The target is an SH3 domain-containing protein from Streptomyces, possibly a single domain of it.

Target sequence: MTKRSRPAAAAGLALGAALSLLGTAGTAEAAPAGTNGHATTVQAHSNLRDAPRTNSRIWGTTTKVTEAGVECYTRGQRVTAGGYTTDVWYLGTVIDYDIGHIYNNVWMWGGNVNVGADPAPGIPAC

Starting nanobody, numbered sequentially along the chain: QVQLVESGGGLVQAEGSLRLSCLVSGDVYRIFLLGWYRQAPGKQREFVARILLTERIEYADSVRGRFTISKDNSKKTLYLQMGSLQPEDTAVYYCRLLDLSDYWGQGTQVTVSS

Folding the sequences together gives this model.
């Protein structure tokens, strides 16, 4: 169930990605926040944009539910799709390993990002 | 930078087992994919198994049920436990780490004799 259908499904996000600790060898130790509030998925057929608005450049479009690392959010264009409305947009990184491409610093409309609420608790404002 | 060092390859009889290891060193930002790929002589490199950012695990159909991917964060090591090995599993096995950059190890040879 997607945000566009207003799913309650943020629990797996909050717990499932919390402690990918391979960074302990080469990065600052992440706090054990119970969640890695930055790890999530983005819906299939989601545009990955250069700005938090729909009249912006599209770097790519997901073809399936795809892993995303979210850095921060901002309030941008208010969009309604699939019965869900938000002006929250997330900045992050999306990996399309089917075509071997990394989309760095892309904007995703909040309705397509599976973080439960907009803005998601634990994701800071940019 | 990030370095990946594979080990555990070798010569093994059909139906045998091997465990591959990949030691991760260097500054890693956020791991979107940790995985194993292989390249047999005369063939393109192919996906074997991977662990994704959300901890989802995926296997190629050709190895599902025979191979198990795992990781040990305290040892900074990715593993591939390979069982029921067949001659067609003969290949160089590569570790892959995808964060903001795409990193590959040098590979370890696995040879399965009949």
């Amino acid at each position: 169930m997607t945000k566009r259908s207003r799913p309650a499904a943020a629990a797996g996000l909050a717990l499932g990605a919390a402690l990918s600790l391979l960074g302990t060898a080469g990065t600052a130790e992440a706090a054990p926040a119970g969640t890695n509030g930055h790890a999530t998925t983005v819906q299939a057929h989601s545009n990955l944009r250069d700005a938090p608005r729909t009249n912006s450049r599209i770097w790519g479009t997901t073809t399936k539910v795809t892993e995303a690392g979210v850095e921060c959010y901002t309030r941008g264009q208010r969009v309604t799709a699939g019965g869900y409305t938000t002006d929250v947009w997330y900045l992050g990184t999306v990996i399309d390993y089917d075509i071997g491409h990394i989309y760095n610093n892309v904007w995703m409309w909040g309705g397509n990002v599976n973080v439960g609420a907009d803005p998601a608790p634990g994701i800071p404002a940019c | 930078q990030v370095q990946l060092v594979e080990s555990g390859g070798g010569l093994v009889q059909a139906e045998g087992s091997l465990r591959l290891s990949c030691l991760v060193s260097g500054d890693v930002y956020r791991i979107f994919l940790l995985g194993w790929y292989r390249q047999a002589p005369g063939k393109q490199r192919e996906f074997v198994a991977r662990i994704l950012l959300t901890e989802r695990i995926e296997y190629a159909d050709s190895v599902r049920g025979r191979f198990t991917i795992s990781k040990d964060n305290s040892k900074k090591t990715l593993y591939l436990q390979m069982g029921s090995l067949q001659p067609e599993d003969t290949a160089v096995y590569y570790c892959r780490l995808l964060d903001l950059s795409d990193y590959w190890g040098q590979g370890t040879q696995v040879t399965v004799s009949s």

All structures and effects on binding below are computed estimates, presumably reasonable, and none has been measured.

The first variant, L52N+L98F+L100I, is disfavored by the calculation relative to the starting nanobody, which serves as the reference. In the reference, L52 of CDR2 packs against target E67 and Y97, while in CDR3 L98 rests on target I95 and I102 and L100 grazes target T93, I102 and N104. The variant cannot be placed reliably, so its new contacts are unknown.

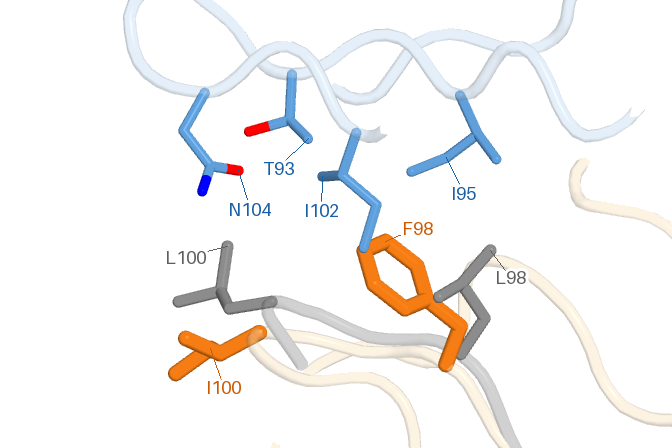
L98F and L100I laid onto the reference pose near target T93, I95, I102 and N104, with old side chains gray, new ones orange and target residues blue. Here and below, any dashes link polar atoms that lie close in one sampled model; the text counts only contacts that most of the models share.

L52H+R56K+L100F is predicted to destabilize the complex. Binder R56, in CDR2, forms a salt bridge with target E67; lysine keeps the charge but has a shorter reach. Rings also replace both leucines, and with no dependable pose these effects cannot be separated.

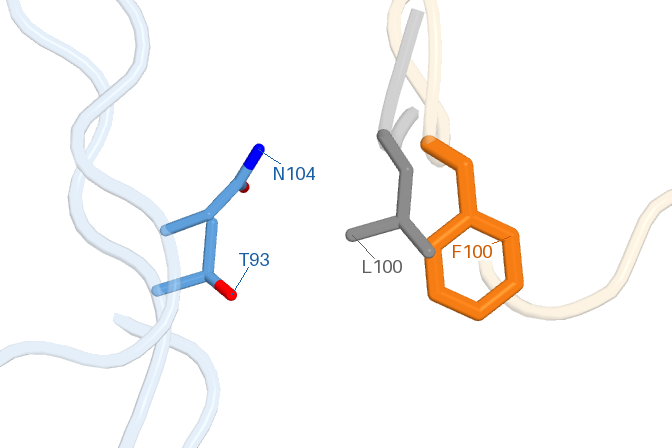
L100F laid onto the reference pose beside target T93 and N104.

For R30I+L52Y+L53H, the predicted effect is negative. Isoleucine cannot maintain the salt bridge from R30 of CDR1 to target E71. L53 of CDR2 lies against target A39 and hydrogen-bonds through its backbone to target E67, an arrangement that a polar ring might disturb, although the variant's placement is uncertain.

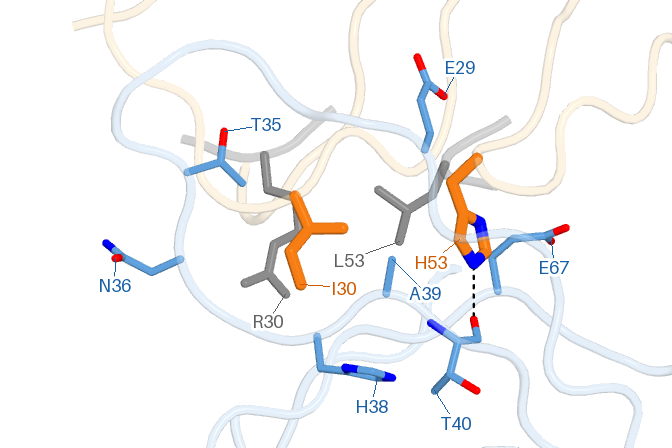
L53H and R30I, with target residues including N36, H38, A39 and E67.

D27N+L33I+L53I is expected to be a weaker binder. In CDR1, D27 has no persistent contact, whereas L33 leans on target Y97. Isoleucine is as hydrophobic as leucine but branches nearer the backbone, so shape may matter here; no clear pose emerges to confirm it.

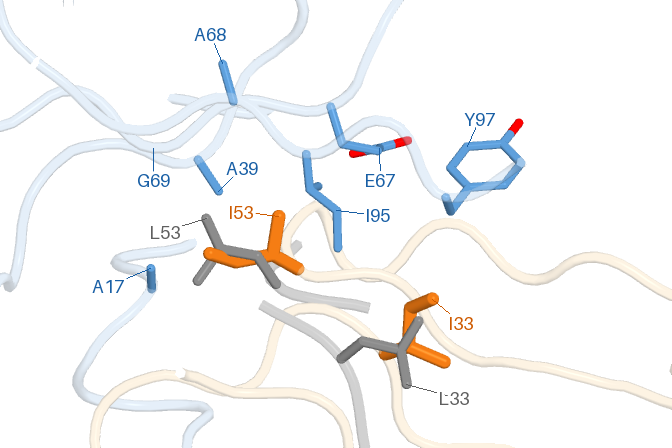
L53I and L33I, with target residues including A39, E67, I95 and Y97.

D27E+L33F+T54V is expected to hurt. T54 of CDR2 packs against target T40 and E67, bonding to the glutamate through both backbone and side chain. Valine is similar in shape but lacks the hydroxyl. That loss, or extra bulk at binder position 33, may explain the unresolved pose.

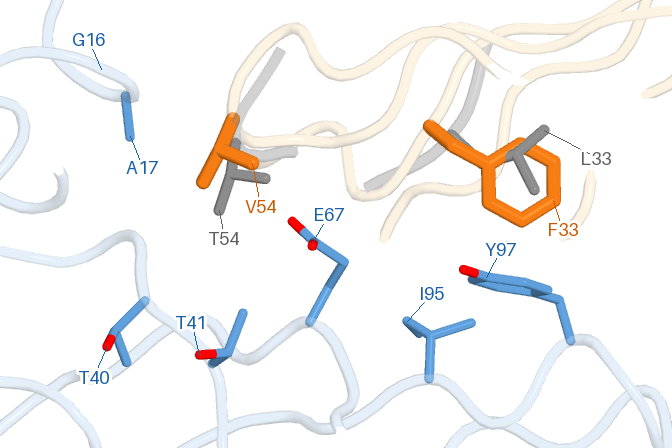
T54V and L33F laid onto the reference pose near target T40, E67 and Y97.

The calculation also disfavors F32L+D99I+L100Q. F32 of CDR1 covers target G69, T93 and I95, and leucine offers less surface for that patch. The two CDR3 residues make only glancing contact in the reference, and their replacements cannot be located with confidence.

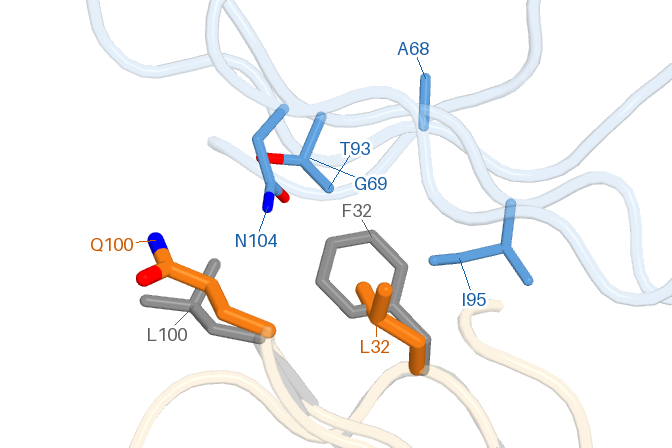
F32L and L100Q laid onto the reference pose near target G69, T93, I95 and N104.

Y29K+I31V+L53H is predicted to weaken binding. In CDR1, it removes the tyrosine that hydrogen-bonds to target E71 and shortens the side chain resting on target L22. Lysine could in principle pair with the glutamate, but no reliable complex shows it doing so.

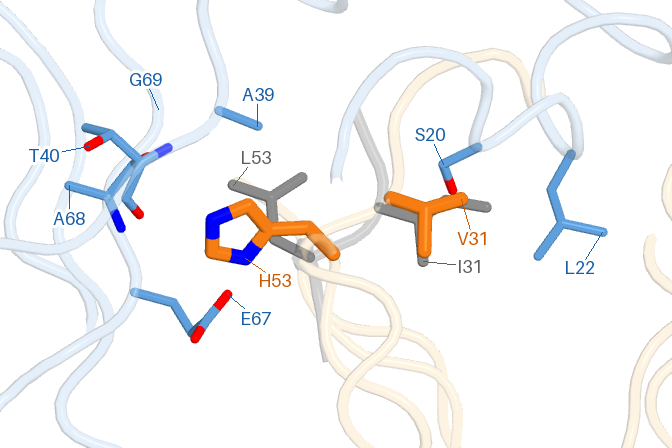
L53H and I31V laid onto the reference pose near target L22, A39 and E67.

R30Y+L52F+E58K has a negative predicted effect. Binder R30 gives up its salt bridge and L52 gains bulk beside target E67 and Y97, while the charge reversal falls on a CDR2 residue with no lasting contact. The pose is indeterminate, leaving the cause open.

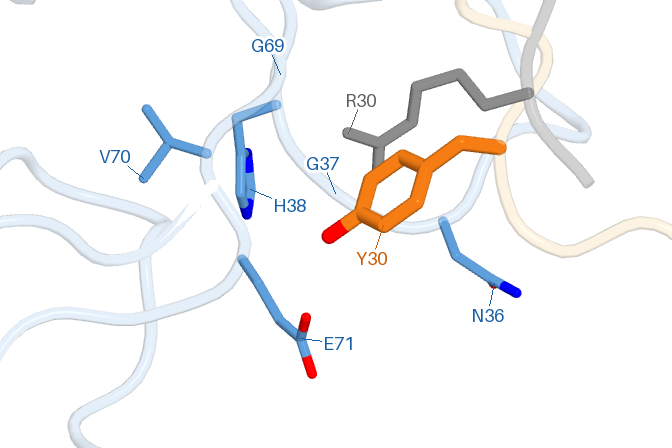
R30Y, with target residues including G37, H38, G69 and E71.

L34M+L53V+L100G is expected to bind more weakly. Flexible methionine replaces the CDR1 leucine that touches target L22, and the other edits remove hydrophobic surface from CDR2 and CDR3. Looser packing is a plausible reason, though the variant has no well-defined position.

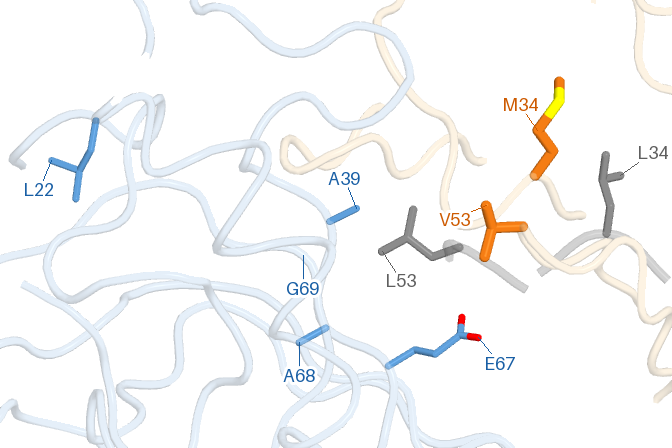
L53V and L34M, with target residues including L22, A39 and E67.

Y29S+R30W+L33A is strongly favored by the calculation and becomes the reference, with all its edits carried forward. Binder S29 makes no steady contact, and both the hydrogen bond and the salt bridge from CDR1 to target E71 disappear. Instead, W30 lies across target G37, H38 and G69. Glycines leave the backbone exposed, which should suit a broad, flat indole ring. Binder A33 only brushes target Y97, and in the shifted pose L53 gains a backbone hydrogen bond to that tyrosine. The smaller residue may allow this approach, but no single edit can be credited.

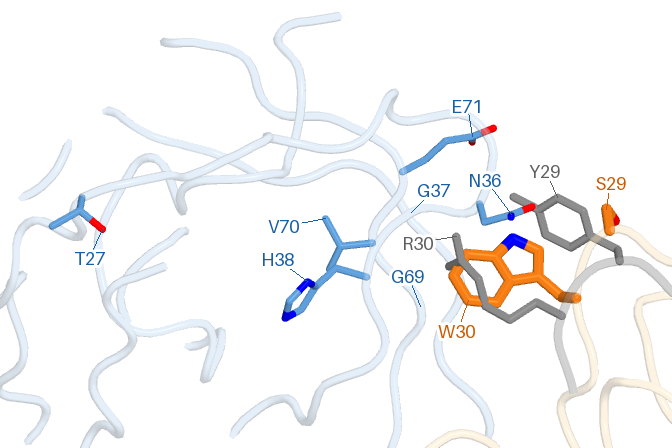
R30W and Y29S, with target residues including G37, H38, G69 and E71.

Against this reference, F32L+L53F+L100R is predicted to destabilize the complex severely. Binder L53 now sits on target A39 and A68, with its backbone bonded to target E67 and Y97, and phenylalanine may fit this site poorly. The variant also trims F32, which packs on target T93 and I95, and puts a charge where L100 meets target N104. No credible pose remains.

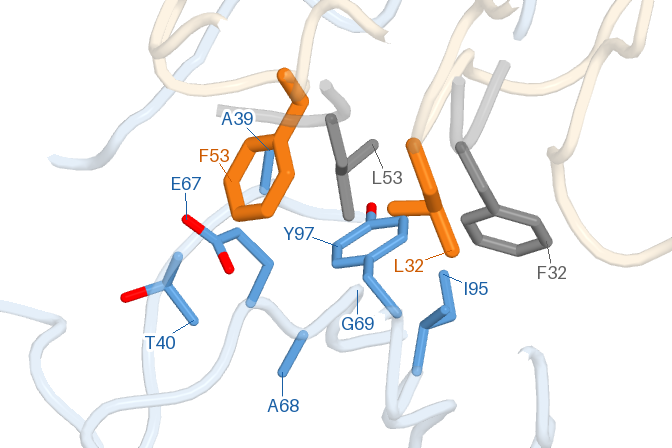
L53F and F32L, with target residues including A39, A68, I95 and Y97.

S29L+R50F+L100S is expected to hurt considerably. R50 of CDR2 packs against target Y97, and arginine can offer an aromatic ring a cation–π interaction that phenylalanine cannot. Binder L100 also loses bulk beside target N104, while S29 has no stable contact to lose. Without a settled pose, the explanation is tentative.

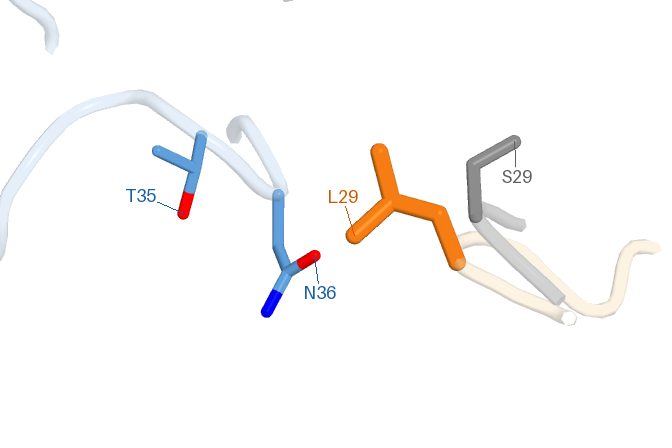
S29L laid onto the reference pose beside target T35 and N36.

The predicted effect of L52M+L53H+T54N is strongly negative. These consecutive CDR2 residues all contact target E67, and replacing them together plausibly disrupts the hydrogen bonds from the L53 backbone and from T54. Asparagine is polar, but need not reproduce the geometry of a threonine hydroxyl. The variant's orientation is unresolved.

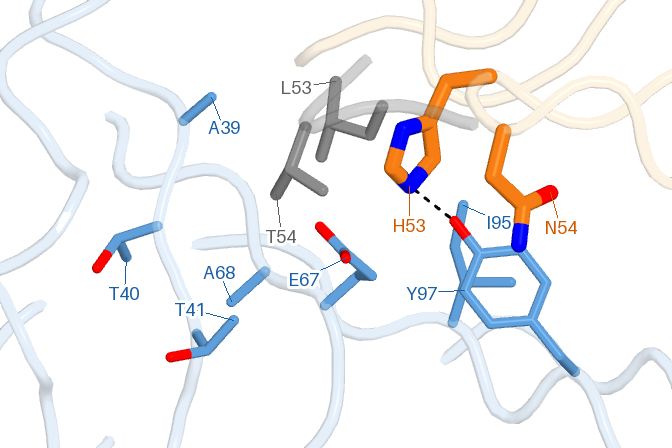
L53H and T54N, with target residues including A39, T40, E67 and Y97.

F32Y+L53W+D99N is expected to be a much weaker binder. It adds a hydroxyl to the ring packed on target T93 and I95, places the largest side chain at binder position 53, and neutralizes an aspartate that grazes target I102. Crowding is possible, but there is no trustworthy pose in which to check it.

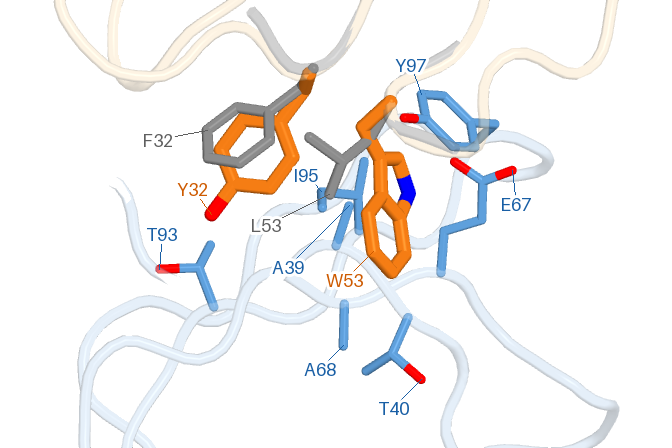
L53W and F32Y laid onto the reference pose near target A39, A68, T93 and I95.

W30R+A33L+L52F is heavily disfavored by the calculation. It restores two starting residues, removing the indole from target G37, H38 and G69 and returning bulk beside target Y97, and the pose becomes uncertain. This is consistent with W30 or A33 mattering, although L52F could also account for the loss.

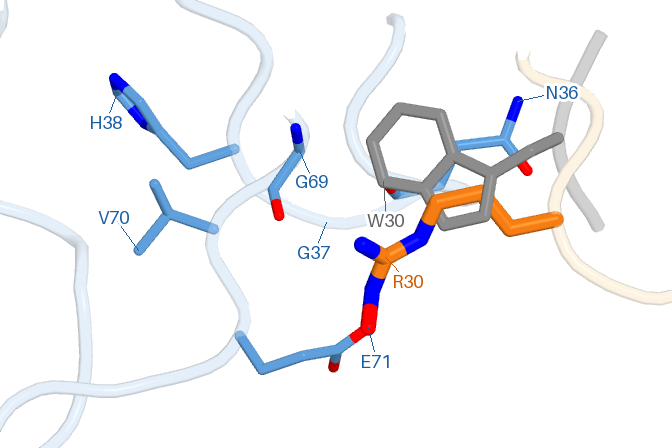
W30R, with target residues including G37, H38, G69 and E71.

L52N+L98F+D99Y is predicted to stabilize the complex greatly and is carried forward whole as the new reference. Binder N52 keeps the leucine's packing on target E67 and Y97 and adds a hydrogen bond to E67, as suits an amide beside a carboxylate. F98 exchanges contact with target I102 for target I95 and Y97, a natural surface for an aromatic ring. Y99 only skims target I102 and N104.

The pose shifts again: binder W30 reaches target E71, I31 meets target G69, and the L100 backbone bonds to target N104. Binder F32 loses its packing on target T93 and I95 and its backbone bond to target Y97. L52N and L98F also appear in the disfavored first variant, so their value seems to depend on context, whether the remodelled CDR1 or the residues at binder positions 99 and 100.

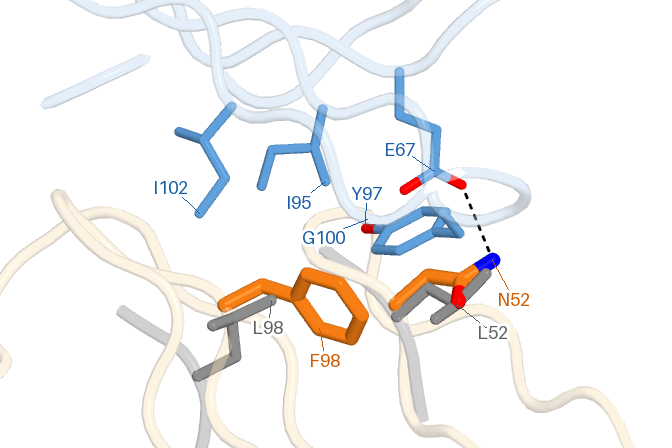
L52N and L98F, with target E67, I95, Y97, G100 and I102.

N52Y+R96K+F98A is expected to hurt markedly. It removes both the amide bonded to target E67 and the ring lying on target I95 and Y97, alongside a conservative change to a CDR3 arginine that brushes target G100. The first two losses are the likelier causes, though no firm pose supports this inference.

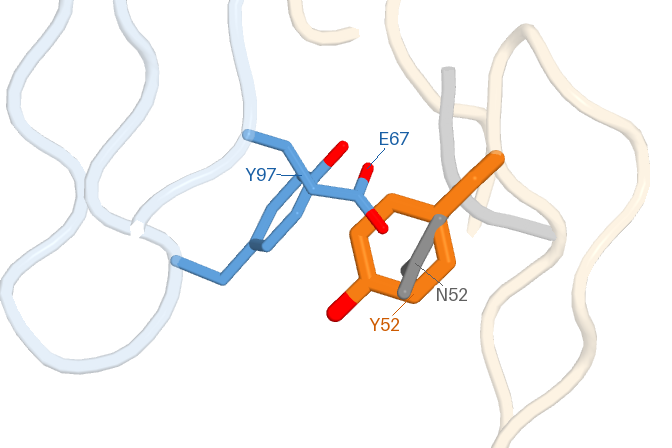
N52Y laid onto the reference pose beside target E67 and Y97.

For A33Y+L53R+F98I, the predicted effect is large and negative. Binder A33 now packs directly on target Y97, probably leaving little room for tyrosine. Arginine brings a long, charged chain where L53 fits against target E67, A68 and I95, and isoleucine lacks the flat face of F98. The variant cannot be positioned reliably.

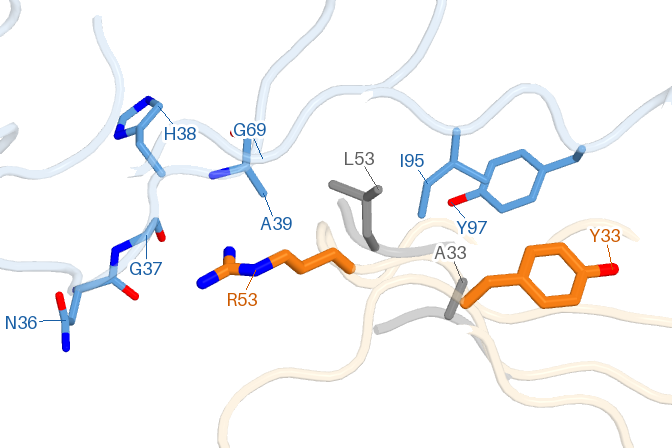
L53R and A33Y laid onto the reference pose, with target residues including A39, I95 and Y97.

The best design overall is therefore Y29S+R30W+L33A+L52N+L98F+D99Y, which has a confidently modelled interface and is predicted to bind far better than the starting nanobody.

Final sequence: QVQLVESGGGLVQAEGSLRLSCLVSGDVSWIFALGWYRQAPGKQREFVARINLTERIEYADSVRGRFTISKDNSKKTLYLQMGSLQPEDTAVYYCRLFYLSDYWGQGTQVTVSS

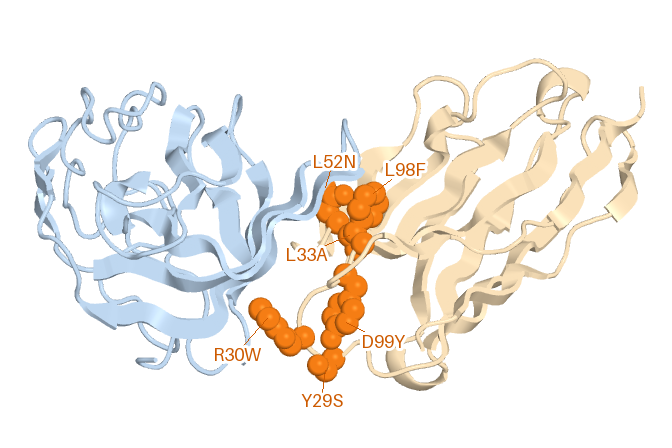
The final complex, with the target pale blue, the binder pale orange and side chains that differ from the start as orange spheres.

The predictions favor a binder that engages target E67 with neutral hydrogen-bond donors: asparagine at binder position 52, threonine at 54, and the backbone of 53 and 54. Leucine at 53 packs against target E67, A68 and I95, and every variant replacing it is disfavored, though always alongside other edits. Around target Y97, the favored arrangement is a small residue at 33, arginine at 50 and an aromatic ring at 98 that also covers target I95. Tryptophan at 30 spans target N36, G37, G69 and E71, with I31 beside it on G69, while the backbone of binder L100 bonds to target N104.

The calculations argue against bulk at binder position 33, rings at 52, and loss of the leucine at 53, the hydroxyl at 54 or the aromatic faces at 30 and 98. A salt bridge to target E71 appears dispensable. Because the edits are only ever tested in groups, these preferences are best read as a predicted combination rather than as independent rules.